# Nanobody replacements against a yeast COX assembly protein

The target is a COX assembly mitochondrial protein from Saccharomycetales, possibly just one domain of it. The binder is a 116-residue nanobody (VHH).

Target sequence: MAENNESRGKRLPMWVLGPKDDGEARKNLKDYAYSKCHEYVDAMATCSKAHGLAVFPACNEQRSKMVECLLFYQLDTKYLDHERDKVVQKKIQLALDKNKE

Starting nanobody: EVQLVESGGGLVQAGGSLGLSCSASGLISRITFMGWYRQAPGKQREFVARIFSSGPTQYADTVKGRFTISRDNAKNTVYLQMNSLKPEDTAVYYCSSLDTFFRDYWGQGTLVTVSS

Structure prediction before any mutation:
Amino acid sequence: MAENNESRGKRLPMWVLGPKDDGEARKNLKDYAYSKCHEYVDAMATCSKAHGLAVFPACNEQRSKMVECLLFYQLDTKYLDHERDKVVQKKIQLALDKNKE
Amino acid sequence: EVQLVESGGGLVQAGGSLGLSCSASGLISRITFMGWYRQAPGKQREFVARIFSSGPTQYADTVKGRFTISRDNAKNTVYLQMNSLKPEDTAVYYCSSLDTFFRDYWGQGTLVTVSS
Repeated sequence: MAENNESRGKRLPMWVLGPKDDGEARKNLKDYAYSKCHEYVDAMATCSKAHGLAVFPACNEQRSKMVECLLFYQLDTKYLDHERDKVVQKKIQLALDKNKE
Repeated sequence: EVQLVESGGGLVQAGGSLGLSCSASGLISRITFMGWYRQAPGKQREFVARIFSSGPTQYADTVKGRFTISRDNAKNTVYLQMNSLKPEDTAVYYCSSLDTFFRDYWGQGTLVTVSS
């Protein structure tokens, strides 16, 4: 058994995402997806308001288009990786700011 | 309820090509995308490709440029054309879909073996 500063090497590098960071990136991606898909989200909302309790059969097409758009952005790894990068850069900047004061 | 049936698996030499198909039946009007996952022995299942009902496609980086997913709407069938096959593409390939209520559907799988 080895124990020293190097043997504490189970420590992840500062730039490696932890569970909280990955959760933040996924939340940011959801917000991005809603922004990109706003026309479909609005169309579904309008249809839902117009049909009330009958929304399920009457608005099936609007729901399908909305869900498809939201999934397109949330399932593609390039958008998630972009949000992961933003979280890492924010952590770096906060650490730099804290060291100044 | 949605049923998915894969076909087209088999043995092929490295550098070769193989086409898979997946037929969907049942309540298919609610499907948002259909696609393919694969699982090699001793490894976790991984995403390969998907095609959304409106047409857009997405691919895993490991298959981009070699695999093409397509759809025949009249037959409710999705195809995976696999070119430039490598031994690391050996896996059981599963057809998968997701509906607008986030229910997953899976086929039974078809084995693809790529020999060196």

The site is mostly helical. On the target, Val67, Leu70, Leu71, Phe72 and Leu75 offer hydrophobic surface, Asn60, Arg63, Ser64 and Glu68 offer polar groups, and Phe56 and Asp76 lie in loops. Numbering runs sequentially along each chain, without an antibody scheme.

All structures and effects here come from computational prediction, and none has been confirmed by experiment. Each step makes replacements in the nanobody and compares the result with the working design, the best so far.

## Step 1: Phe33Met + Phe52Glu + Leu98Met

Q: What happens when these hydrophobic residues, one in each CDR loop, change?

A: The variant scores far below the working design and cannot be placed reliably on the target. All three original side chains touch target Leu71, with Phe33 also reaching Leu75 and Phe52 reaching Glu68 and Phe72. Glu52 would put a negative charge near target Glu68, a plausible liability, though the methionines may contribute.

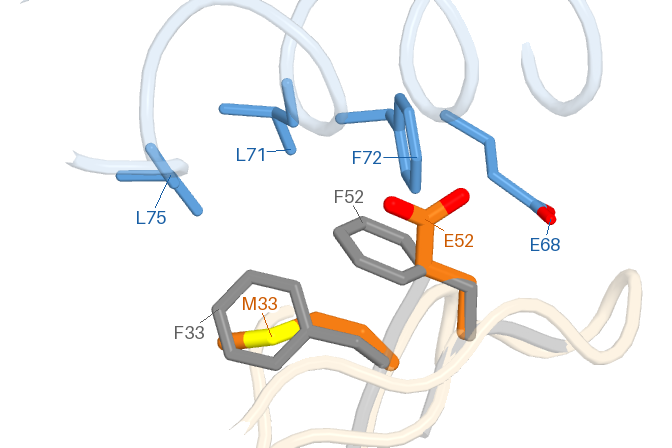
Phe52Glu and Phe33Met overlaid on the earlier pose by target Glu68, Leu71, Phe72 and Leu75, with old side chains gray, new ones orange and target residues blue. These views use one predicted model apiece and draw its polar contacts as dashes; the text follows the consensus of the predictions, so the two can differ.

## Step 2: Phe52Tyr + Gln58Lys + Leu98Tyr

Q: What do two tyrosines and a lysine do?

A: They underperform heavily in silico, leaving the binding pose uncertain. In CDR2, the original Gln58 hydrogen-bonds to the backbone of target Phe72 and lies against Phe72 and Asp76. Lysine may not reproduce that geometry, and the larger tyrosines may crowd target Leu71.

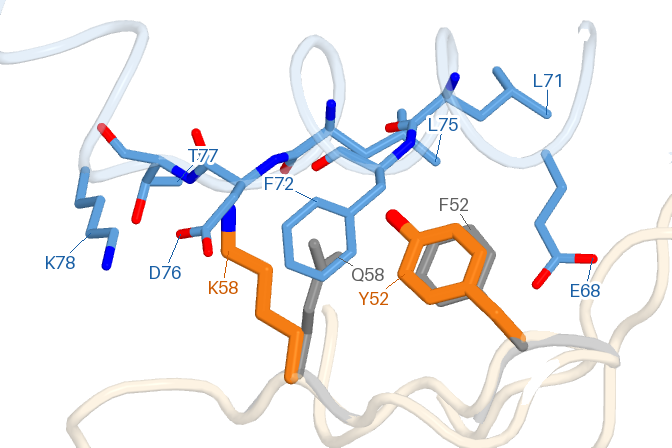
Phe52Tyr and Gln58Lys overlaid on the earlier pose, near target Glu68, Leu71, Phe72 and Asp76.

## Step 3: Pro56Arg + Phe102Trp

Q: How do larger side chains fare in CDR2 and CDR3?

A: The pair is predicted to be strongly deleterious, and no dependable pose emerges. Pro56 originally rests on target Phe72, and Phe102 on Val67 and Leu71. Either a charge or a bulkier ring could disturb these nonpolar contacts.

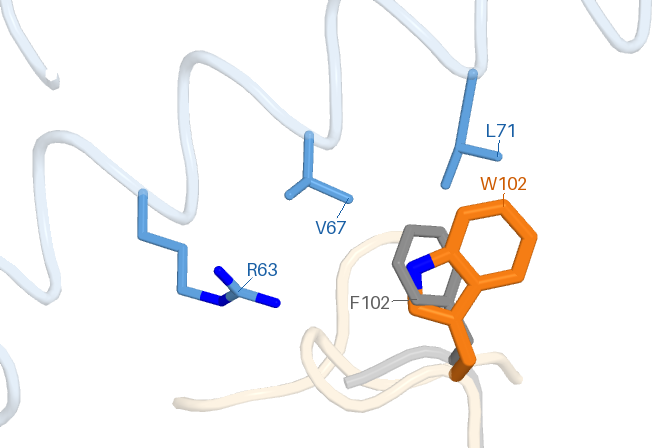
Phe102Trp overlaid on the earlier pose, beside target Arg63, Val67 and Leu71.

## Step 4: Arg30Val + Ser54His

Q: What follows from valine in CDR1 and histidine in CDR2?

A: This design scores well below the working design. Position 30 makes no lasting target contact in either form. Ser54 hydrogen-bonds to target Glu68 through both backbone and side chain, whereas His54 only leans against Lys65 and Glu68. The lost bonds are the likelier cause, despite a new contact between binder Thr32 and Glu68.

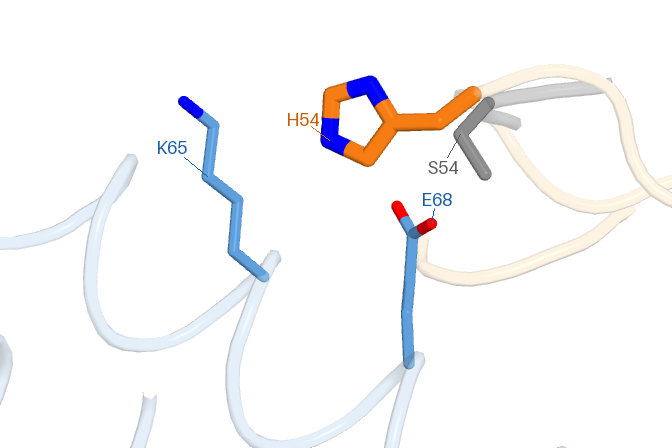
Ser54His beside target Lys65 and Glu68.

## Step 5: Phe102Tyr

Q: What does a hydroxyl on this CDR3 ring do?

A: Tyr102 outperforms phenylalanine in silico and enters the working design. Both rings lie against target Val67 and Leu71. Tyrosine keeps the aromatic shape while adding a polar tip, but the unchanged contacts do not explain the gain.

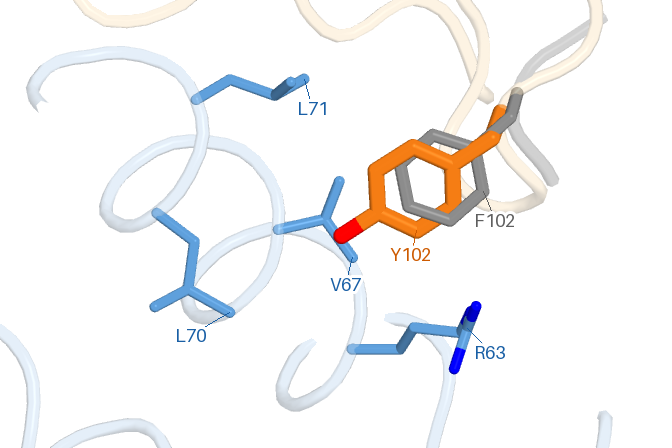
Phe102Tyr among target Arg63, Val67, Leu70 and Leu71.

## Step 6: Phe101Glu

Q: What happens when the neighbouring ring becomes an acid?

A: The replacement is predicted to be neutral and is not kept. Phe101 lies against target Phe56 and Arg63, while Glu101 forms a salt bridge with Arg63. The charge pair appears to make up for the lost aromatic packing.

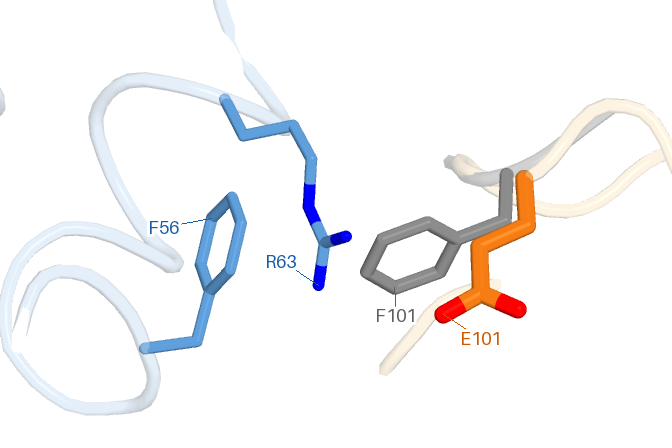
Phe101Glu beside target Phe56 and Arg63.

## Step 7: Ser53Arg + Thr100Ile

Q: How do arginine in CDR2 and isoleucine in CDR3 fare?

A: The variant scores above the working design, and both replacements carry forward. Ser53 only grazes target Glu68, but the longer Arg53 forms a salt bridge with Glu61 and a hydrogen bond with Ser64. Ile100 keeps threonine's backbone hydrogen bond to target Arg63 and its packing against Arg63 and Ser64, and also reaches Asn60. Either extension could account for the gain.

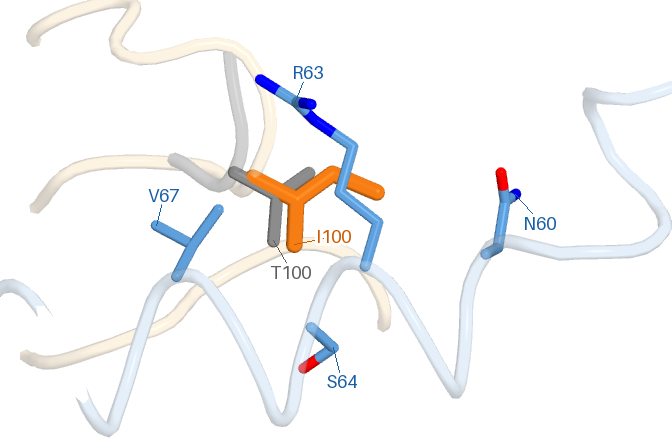
Thr100Ile among target Asn60, Arg63, Ser64 and Val67.

## Step 8: Ile100Val + Phe101Leu + Tyr102Trp

Q: What comes of resizing consecutive CDR3 side chains?

A: The predicted effect is strongly deleterious. Val100 loses target Asn60 and the backbone hydrogen bond to Arg63. Leu101 gives up Phe56 and only brushes Arg63, while Trp102 keeps Val67 but loses Leu71. Although all three remain hydrophobic, their shapes seem to fit the site less well.

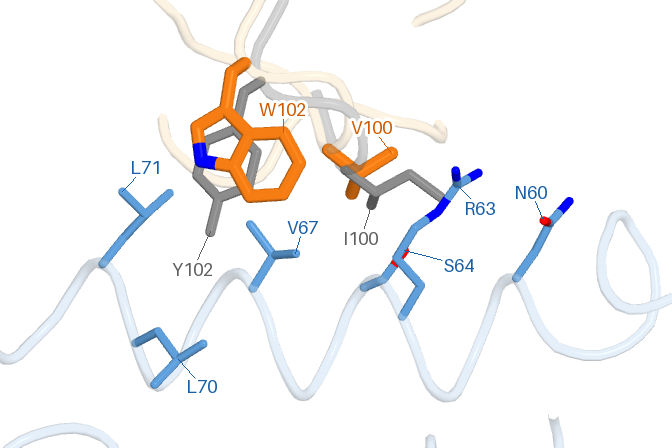
Ile100Val and Tyr102Trp along target Asn60, Arg63, Ser64, Val67 and Leu71.

## Step 9: Ser54Ala + Phe101Val + Tyr102Phe

Q: What if two hydroxyls and a ring are removed?

A: The design falls far below the working design in score, with no trustworthy pose. Alanine cannot make serine's side-chain hydrogen bond to target Glu68, valine offers less surface to Phe56 and Arg63, and Phe102 undoes step 5. Each could contribute.

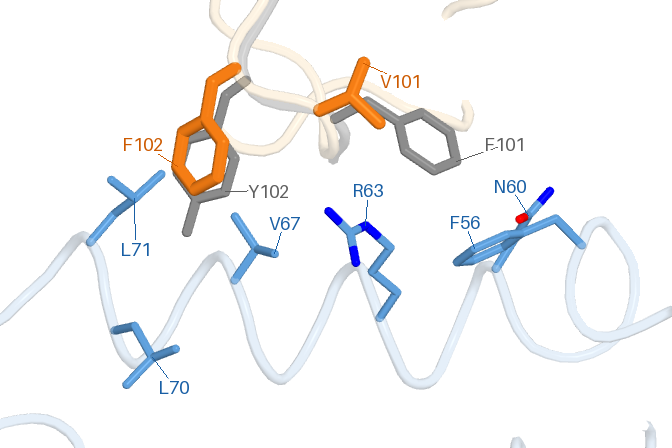
Tyr102Phe and Phe101Val near target Phe56, Arg63, Val67 and Leu71.

## Step 10: Asp99Asn

Q: Does the charge at this CDR3 position matter?

A: Removing it is predicted to be neutral, so the working design stays. Asp99 only skims target Val67, and Asn99 has no persistent contact, consistent with a peripheral role.

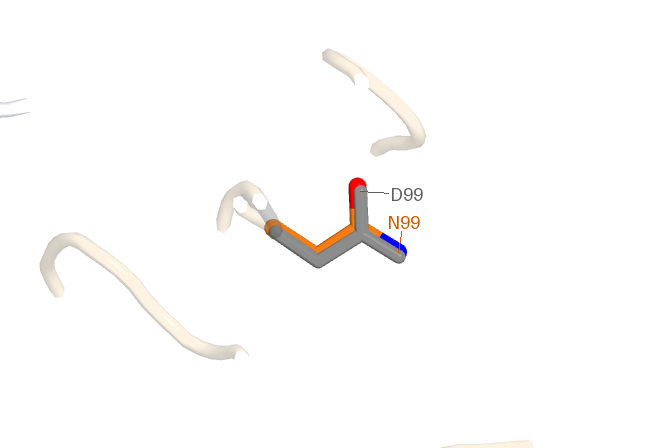
Asp99Asn, with no target residue close enough to draw.

## Step 11: Pro56Ile

Q: How does isoleucine compare with proline in CDR2?

A: It scores about level and is not adopted. Both side chains rest against target Phe72, suggesting that a nonpolar contact here does not depend on proline's ring.

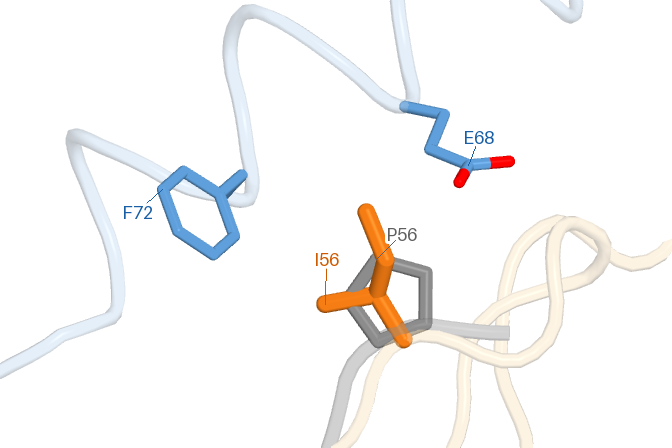
Pro56Ile beside target Glu68 and Phe72.

## Step 12: Phe33Ser + Tyr102Phe

Q: What do serine in CDR1 and phenylalanine in CDR3 do together?

A: They underperform by a wide margin in silico. Phe33 covers target Leu71 and Leu75, whereas the small, polar Ser33 makes no consistent contact. Phe102 still meets Val67 and Leu71. Uncovering the leucines probably adds to the cost of reversing step 5.

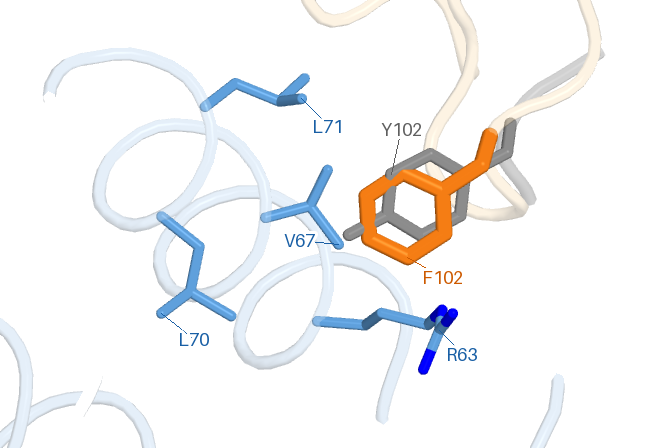
Tyr102Phe among target Arg63, Val67, Leu70 and Leu71.

## Step 13: Thr32Val + Ile100Thr + Asp104Ser

Q: What results from one CDR1 and two CDR3 replacements?

A: The combination is predicted to be neutral and is set aside. Val32 keeps threonine's contact with target Val67 and adds Glu68. Thr100 loses Asn60 but retains its other contacts, and position 104 stays off the interface. Elsewhere, binder Arg53 now lies against Ser64, and binder Leu98 leaves Leu71. Gains and losses may cancel, or Ile100 may have contributed little in step 7.

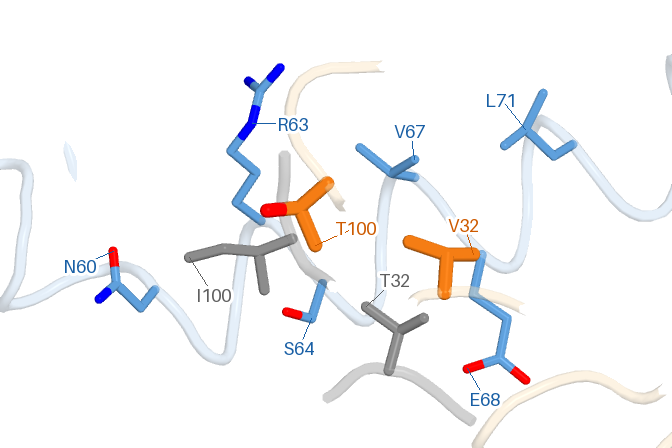
Ile100Thr and Thr32Val near target Asn60, Arg63, Ser64, Val67 and Glu68.

## Step 14: Leu98Ile

Q: Does side-chain branching matter at this CDR3 position?

A: The variant scores much like the working design, which keeps leucine. Both isomers touch target Leu71, so their similar size and hydrophobicity appear sufficient.

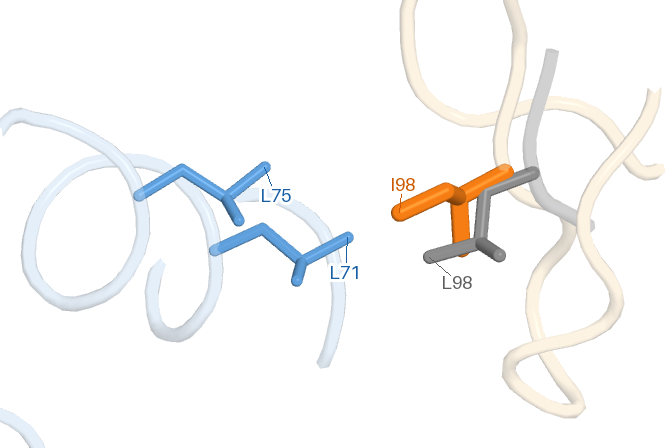
Leu98Ile beside target Leu71 and Leu75.

## Step 15: Arg30Leu + Thr32Val + Asp99Asn

Q: What happens with a more hydrophobic CDR1 and an amide at position 99?

A: This variant outperforms the working design in silico and takes its place. Leu30, like arginine, only grazes target Asn60. Val32, with a methyl in place of threonine's hydroxyl, again adds Glu68 to its Val67 contact. Asn99 loses a faint touch on Val67, and binder Leu98 leaves Leu71. Since Asp99Asn alone is neutral, the CDR1 replacements may be responsible, but neither is isolated and the contacts explain little.

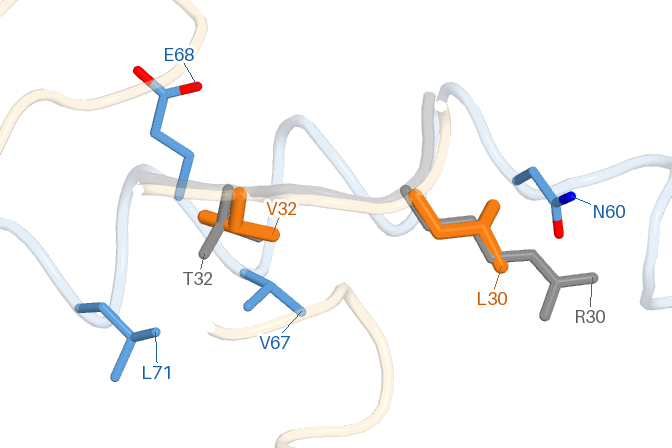
Thr32Val and Arg30Leu near target Asn60, Val67, Glu68 and Leu71.

## Step 16: Phe52Tyr + Gln58Pro + Tyr102Met

Q: How do tyrosine and proline in CDR2 fare with methionine in CDR3?

A: The set is predicted to be severely deleterious, and its placement on the target is unresolved. Proline cannot donate glutamine's hydrogen bond to the target Phe72 backbone, methionine removes the ring against Val67 and Leu71, and Tyr52 adds a hydroxyl near hydrophobic surface. Their separate effects are unknown.

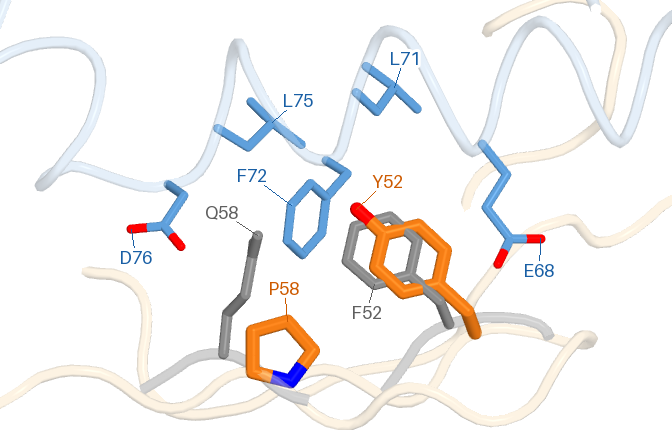
Phe52Tyr and Gln58Pro overlaid on the earlier pose, near target Glu68, Leu71, Phe72 and Asp76.

## The resulting design

The best design comes from step 15 and carries Arg30Leu + Thr32Val + Ser53Arg + Asp99Asn + Thr100Ile + Phe102Tyr. It scores far above the starting nanobody, and its interface is predicted with confidence.

Final nanobody: EVQLVESGGGLVQAGGSLGLSCSASGLISLIVFMGWYRQAPGKQREFVARIFRSGPTQYADTVKGRFTISRDNAKNTVYLQMNSLKPEDTAVYYCSSLNIFYRDYWGQGTLVTVSS

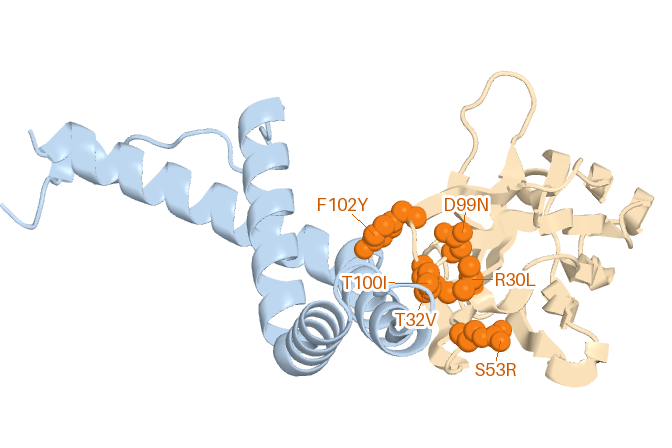
The whole final complex, with the target pale blue, the binder pale orange and side chains that differ from the start as orange spheres.

## What this target wants from a binder

The predictions favor aromatic cover for the target's hydrophobic patch: binder Phe33 on Leu71 and Leu75, Phe52 on Leu71 and Phe72, and Tyr102 on Val67 and Leu71. Tyrosine over phenylalanine at 102 is the only gain traced to a single replacement. Around them, binder Val32 meets Val67 and Glu68, Arg50 meets Leu75, and proline or isoleucine at 56 meets Phe72.

They also favor keeping hydrogen bonds from binder Ser54 to target Glu68, from Gln58 to the Phe72 backbone, and from the backbone of Ile100 to Arg63. Position 101 can engage Arg63 with either a ring or an acid. Arg53 arrives with a gain, although its contacts are not among those of the final modelled interface.

The predictions argue against replacing Phe33, Phe52, Ser54 or Gln58, against leucine or valine at 101, and against tryptophan or methionine at 102. These cautions all come from combined replacements, so none is established individually.